Fitting a minibinder to a bacterial heme-binding protein

The surface this binder covers on its target, a bacterial heme-binding protein, is a patchwork of helices and loops. Leucine, phenylalanine, methionine and isoleucine side chains make part of it greasy, while exposed backbone nearby offers hydrogen bonds. The binder is a helical miniprotein of 83 residues.

The target sequence is: MSGVVRADRAIAAVAQAAAEQGFAVAITVVDTAGVLVAFRRMDGCMVGPVDVSQKKARTAALFGMDSTDFGQVAQPGGAIYSIEHTNGGLISFGGGVTLRDADTLVGAIGVAGATTDADETLARAGAQAY

The starting binder is: SIIIRAIIRAIKAYEGDKEIQKYLKEMKKIIKEGDPSDYKELKELQRKLLMALAKKGKHTPEQQEYMKEFISLLVQYIQEREQ

Computed backbone of the complex, before any changes:
């Protein structure tokens, strides 16, 4: 199954779950290098989440960890506080989730437009469907 | 090389932090001696290092300066080899 077909399946799962909860989100899938594979903006999703979903996905891919975990080191007092301003902008809060085949990183998915907790839960649902 | 100088400073700044030292020294060895295709191993070590940094909790300004510089260079180093 091709990477773009898997990405579309993940996006569909996120979009369905978001709609069921009354959220309109932006959904980004990237490869391991953080390069765009697929994207969907649900009807009603505001403009800001478009960019945020892309940066969440890219952050997760570049560091091989969920963006919520990346936030643990990038918050005030953390070892790499303010690193968010590098690499074209990174996101240090939830909603970016790694895509893996077993333990092997194969990409990442980013969701934005709900709450931070809902974005994270939706992104994990996409990862499970991938 | 610039990344080797950065990791040496980070190693010095985290003297006494045993787990952090272990990951930094492993990465330094790979960067100096490893073949360019080792980027997957470097990405996994980067993840482990970041988790150890989170667990430590407190960092001096010098630690933050040198670690931030090293990690920003390491991300670019890995990206270049992944392509």
């Amino acid at each position: 199954m091709s990477g773009v077909v898997r990405a579309d399946r993940a996006i569909a799962a996120v979009a369905q779950a978001a709609a069921e909860q009354g959220f309109a989100v932006a959904i980004t899938v990237v490869d391991t290098a953080g390069v765009l594979v697929a994207f969907r903006r649900m009807d009603g999703c505001m403009v800001g989440p478009v960019d945020v979903s892309q940066k969440k996905a890219r952050t997760a891919a570049l560091f091989g960890m969920d963006s919520t975990d990346f936030g643990q080191v990038a918050q005030p007092g953390g070892a790499i506080y303010s690193i968010e301003h590098t690499n074209g902008g990174l996101i240090s809060f939830g909603g970016g989730v790694t895509l893996r085949d077993a333990d092997t990183l194969v990409g990442a998915i980013g969701v934005a437009g709900a709450t931070t907790d809902a974005d994270e839960t939706l992104a994990r649902a996409g990862a499970q469907a991938y | 090389s610039i990344i080797i100088r950065a990791i040496i400073r980070a190693i010095k700044a985290y003297e006494g932090d045993k787990e952090i030292q272990k990951y930094l020294k492993e990465m330094k060895k790979i960067i100096k001696e490893g073949d360019p295709s080792d980027y997957k191993e470097l990405k996994e070590l980067q993840r482990k290092l970041l988790m150890a940094l989170a667990k430590k909790g407190k960092h001096t300004p010098e630690q933050q300066e040198y670690m931030k510089e090293f990690i920003s260079l390491l991300v670019q180093y890995i990206q270049e080899r992944e392509q």

Every structure and outcome here reflects a prediction model's view of the interface, and none is a lab measurement.

At the start, the binder's third helix lies along target residues A61 to M65, and its fourth runs past target G78 to I83 before ending beside target T32 and A33. Each mutant is built on and compared with the parent, the best design so far, and substitutions always refer to the binder.

When it comes to Q46L/M67S/E82M, predicted binding gets worse, and the parent stays. Binder L46 still rests against target F63 but cannot make glutamine's hydrogen bond to the L62 backbone. Binder M82 likewise touches target T32 without bonding to it, while S67 settles against target A79. The lost hydrogen bonds are a plausible cost, though no single substitution can be blamed.

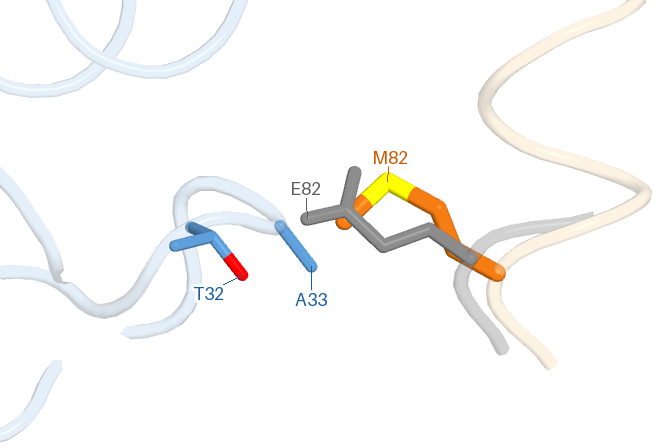
E82M beside target T32 and A33, with the old side chain in gray, the new one in orange and target residues in blue. Here and below, any dashes link polar atoms that lie close in one sampled model; a bond that most other predictions lack is treated as absent in the text.

For the binder carrying S72A, predicted association is favored over the parent. This fourth-helix serine only grazes target I83, whereas alanine sits against target T86, and binder K68 gains contact with I83. Alanine suits a helix and has no hydroxyl needing a partner, either of which may help. S72A is carried forward.

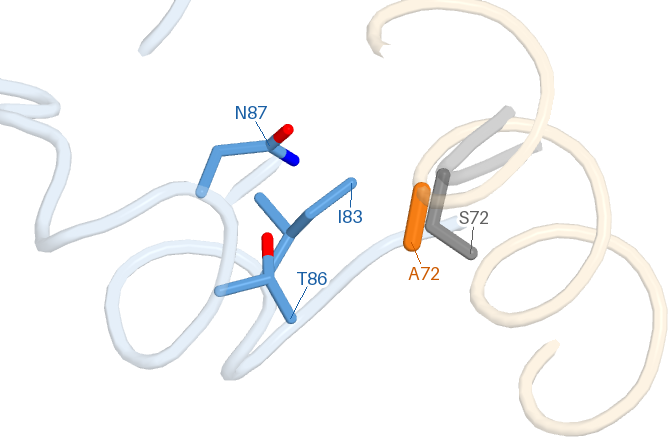
S72A with target I83, T86 and N87.

The I20V/M27L mutant is a keeper, predicted to bind better. Both positions lie in the second helix, with no steady hold on the target before or after. Elsewhere, binder L50 reaches target F70, and the backbone of binder A72 hydrogen-bonds to target N87. Repacking within the binder may adjust how its contact helices sit. Both substitutions join the parent.

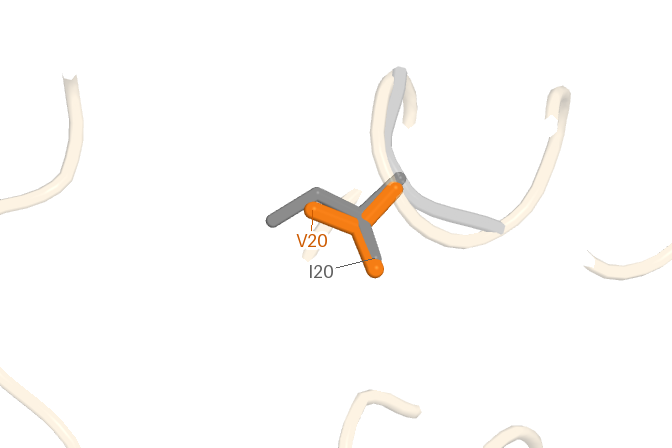
I20V, with no target residue near enough to draw.

With R5A/Y66H, modelled binding stays where it was. Neither position, in the first and fourth helices respectively, engages the target with its old or new side chain, and the pair is left behind.

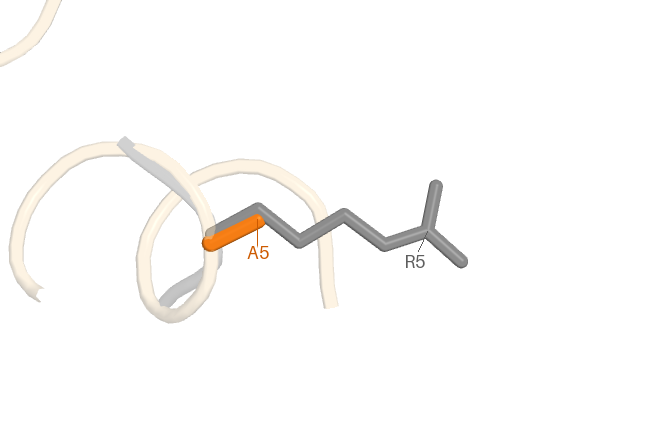
R5A, with no target residue close enough to show.

For K43E/K68R, computed association is strongly disfavored relative to the parent. Binder K43, in the third helix, hydrogen-bonds to the backbone of target T32 and A61. Glutamate cannot donate to backbone carbonyls, and it merely brushes T32. On the fourth helix, R68 keeps lysine's bond to the target Y81 backbone but loses the one to S82. Either loss could matter, and neither substitution is kept.

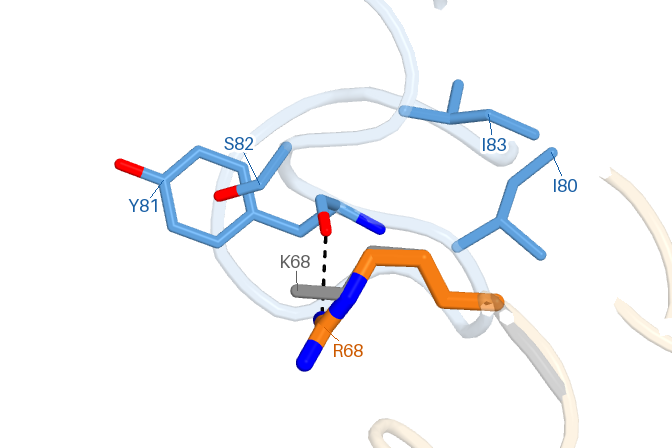
K68R with target I80, Y81, S82 and I83.

The E69D mutant is one to drop, as it is expected to bind worse. Neither acid holds the target directly, yet its fourth-helix neighbors suffer: K68 loses its bond to target Y81, I71 its contact with target I83, and A72 its bond to target N87. Aspartate is a poorer helix former than glutamate, so it may unsettle this stretch.

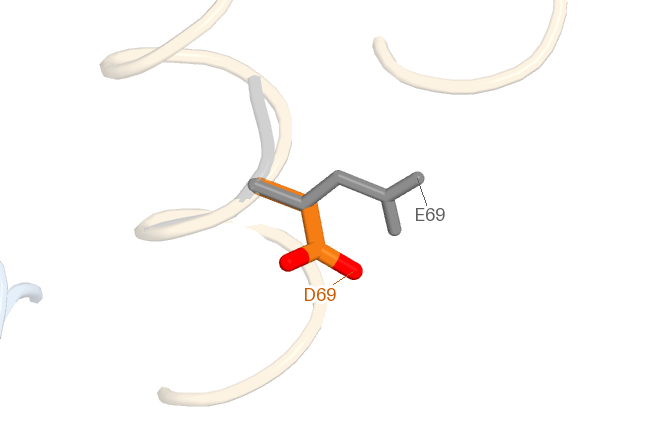
E69D, with no target residue within drawing range.

As for K12E/E26Q/S37N, predicted binding holds level, and the parent is retained. These sites in the first helix, second helix and a loop make no lasting target contact. The bond from binder A72 to target N87 disappears without an evident penalty.

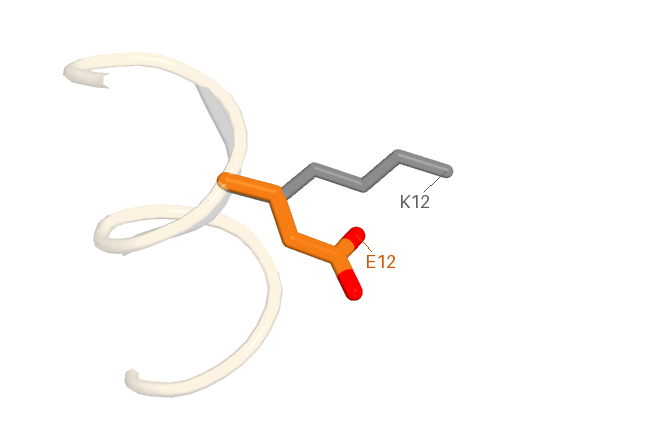
K12E, with no target residue nearby to draw.

For the binder carrying R5A alone, modelled association is on par with the parent. Removing this first-helix charge neither makes nor breaks a target contact, and the arginine stays.

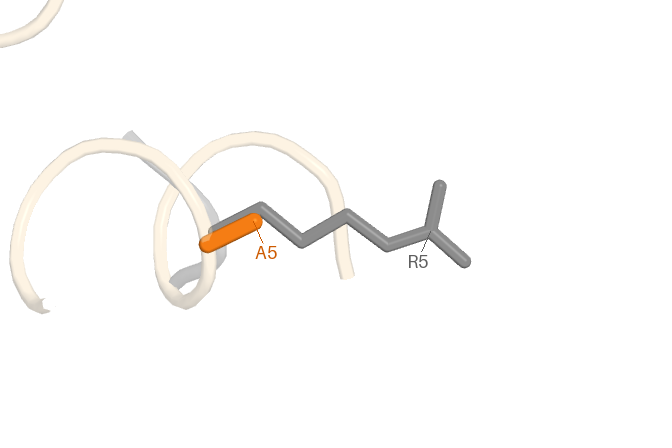
R5A in close-up, without any target residue in range.

The K28F/Y66H mutant brings no predicted gain or loss and is set aside. Trading a charge for an aromatic ring in the second helix is a big chemical change, but neither that site nor binder position 66 has a steady partner on the target.

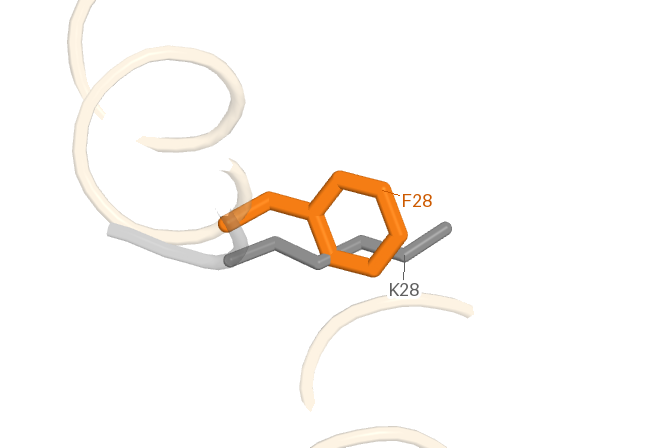
K28F, with no target residue close enough to appear.

When it comes to L50A/Q64N/E82F, predicted binding gets far worse, and the mutant is discarded. It cannot be placed reliably on the target, so only the old contacts offer clues. Binder L50 nestles among target F63, M65 and F70, a hydrophobic patch that alanine is probably too small to fill. Binder Q64 bonds to the target G78 backbone, and E82 to target T32 and A33. Shortening one and making the other aromatic puts those bonds at risk too.

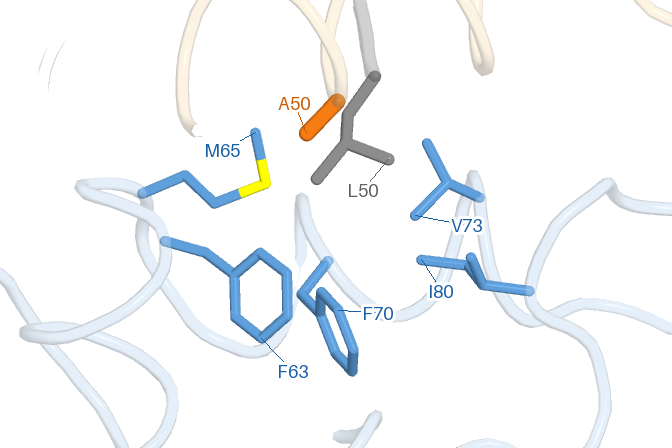
L50A with target F63, M65, F70, V73 and I80.

For R47H/L53F/M67Q, computed association is heavily disfavored, so the parent stands. Binder H47 still meets target M65, but F53 only skims target A79, where leucine sits snugly. Binder Q67 trades methionine's contact with target I80 for a bond to the A79 backbone. Meanwhile, binder L50 leaves target F63 and M65 for V73 and I80, suggesting that the third helix has slipped from its seat.

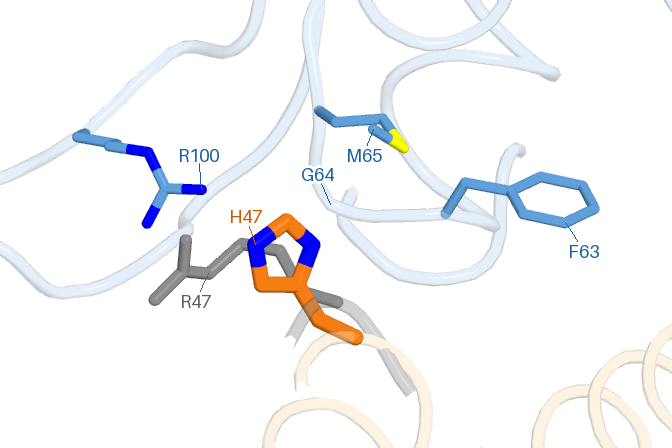
R47H, one of the three substitutions, with target F63, G64, M65 and R100.

R47H by itself is also a drop, with weaker predicted binding. Histidine keeps the contact with target M65 and removes a positive charge close to target R100, which sounds helpful. Binder L50 does lose target F70, but the contacts offer no clear explanation. The milder setback suggests that L53F, M67Q or both add to the damage in the previous mutant.

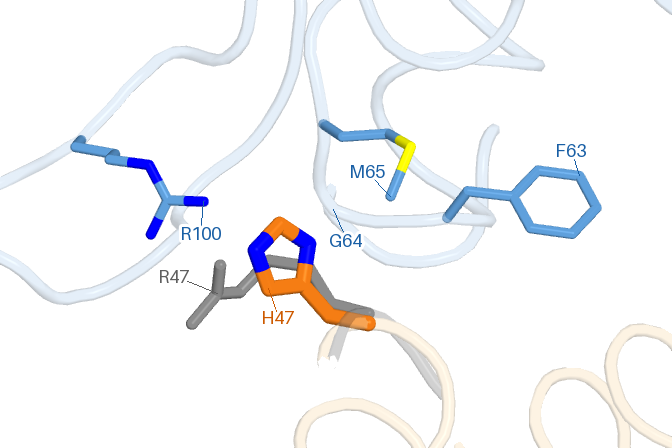
R47H alone, with target F63, G64, M65 and R100.

With K43Q/R47N/L53N, expected binding falls sharply, and no trustworthy arrangement of the complex emerges. In the parent, these third-helix residues supply the bonds to target T32 and A61 and contacts with target M65 and A79. Neutral amides may lack the reach of the first two and the greasiness of the third. None is kept.

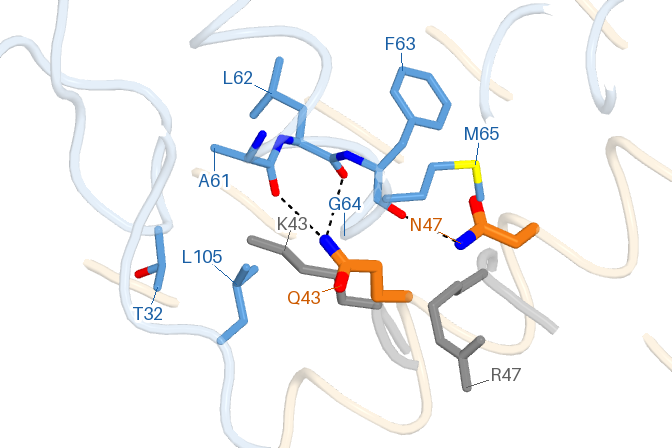
K43Q and R47N with target T32, A61 through M65, and L105.

For the binder carrying E82Q, predicted association matches the parent, which remains in place. Glutamine still hydrogen-bonds to target T32 and lies against A33, so this position seems to need polar bonding more than a negative charge. Binder L50 loses target F70 here as well, so that loss alone is unlikely to explain R47H.

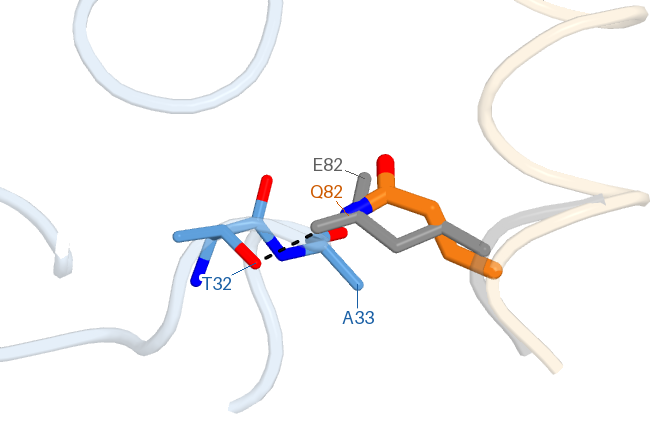
E82Q with target T32 and A33.

The L53Q/M67E/E82K mutant is dropped, with far worse modelled binding. Its position on the target is too uncertain to read new contacts. It puts polar side chains where the parent presents hydrophobic ones to target A79 and I80, and reverses the charge beside target T32. Any of these could contribute.

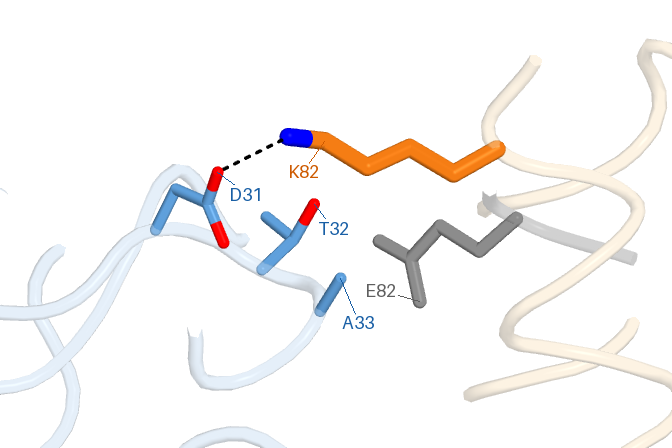
E82K with target D31, T32 and A33.

Now, when it comes to I3L/K28F/H59P, predicted binding gets better. Binder positions 3 and 28 have no steady target contact. P59, in the loop between the two contact helices, lies against target G78 and A79 just as histidine does. Binder L50 gains target V73, A54 meets target Q72 and K68 settles against target S82, although Q64 loses its contact with target A79. Proline may stiffen the loop usefully, but its effect is not isolated. All three substitutions enter the parent.

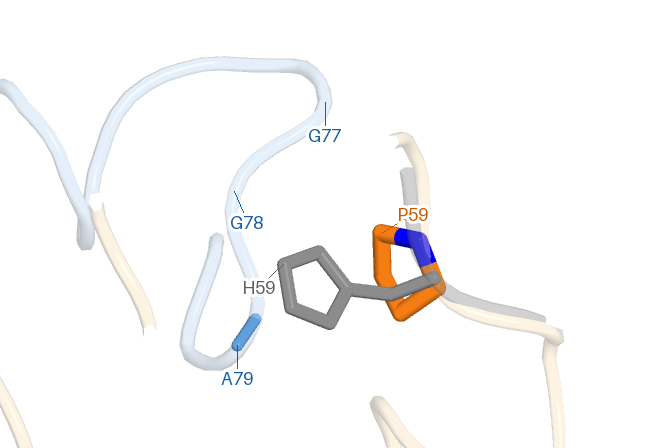
H59P with target G77, G78 and A79.

For M67A, computed association is disfavored relative to this new parent. The fourth-helix methionine leans on target I80, which alanine hardly reaches, and binder A72 also loses its contacts with target I83 and N87. A long nonpolar side chain appears useful here, consistent with the earlier mutants containing serine, glutamine or glutamate. M67 stays.

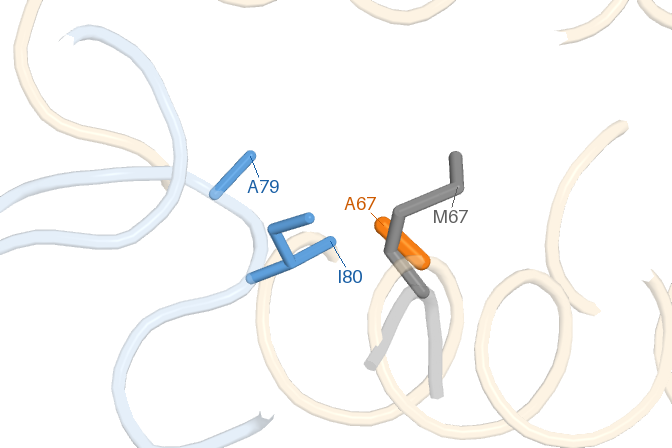
M67A with target A79 and I80.

The V75Y mutant is not kept, since it is predicted to bind worse. Tyrosine retains this fourth-helix valine's contacts with target L62 and F63, adds I83, N87 and L90, and hydrogen-bonds to T86. But binder P59 loses target A79, I71 loses target F63, and A72 loses target T86. The large ring may win its own contacts by prying others apart.

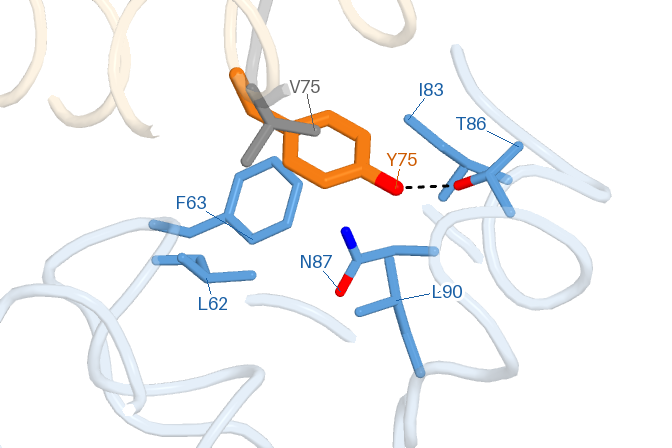
V75Y with target L62, F63, I83, T86, N87 and L90.

As for L53A/K58V/Q79H, predicted binding gets much worse, and the parent stays. Binder A53 falls short of leucine's contact with target A79, while loop position 58 only grazes target G77 either way. On the fourth helix, H79 still touches target L62 but gives up glutamine's hydrogen bonds to target R58 and the A33 backbone. Binder I71 and A72 also pull away from target I83. L53A and Q79H look the likelier culprits, though their effects cannot be separated.

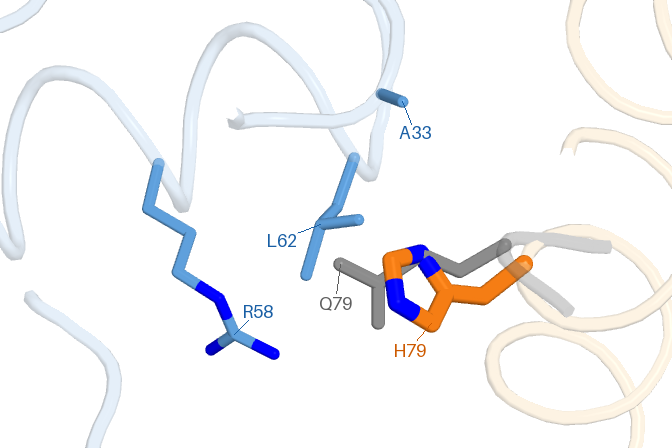
Q79H with target A33, R58 and L62.

The best design overall carries I3L/I20V/M27L/K28F/H59P/S72A. It is predicted to bind far better than the start, with a confidently modelled interface.

Its sequence is: SILIRAIIRAIKAYEGDKEVQKYLKELFKIIKEGDPSDYKELKELQRKLLMALAKKGKPTPEQQEYMKEFIALLVQYIQEREQ

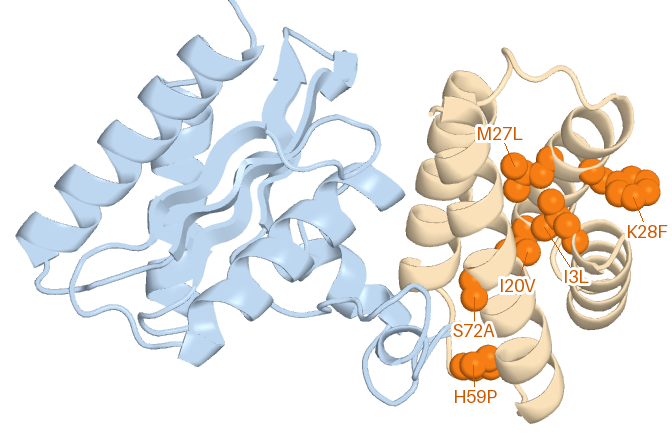
The whole final complex, with the target in pale blue, the binder in pale orange and side chains that differ from the start as orange spheres.

Against this target, the predictions favor a hydrophobic center with well-matched side chains. That means leucine at binder position 50 for target F63, M65, F70 and V73, leucine at 53 for target A79, and methionine at 67 for target I80. Binder I71 and a compact V75 help cover target F63, and alanine is preferred to serine at 72.

Around that center, they favor side chains that hydrogen-bond to the target's exposed backbone: lysines at binder positions 43 and 68, glutamines at 46, 64 and 79, and glutamate or glutamine at 82. Most of these are tested only in combination, so their individual importance is inferred. Arginine is preferred to histidine at 47 despite the nearby like charge, while the loop proline and the retained changes away from the interface have support only in their groups.

The predictions argue against shrinking the central hydrophobic residues or making them polar, removing the surrounding hydrogen bonds, putting aspartate at binder position 69, and crowding position 75 with tyrosine, however promising its new contacts look.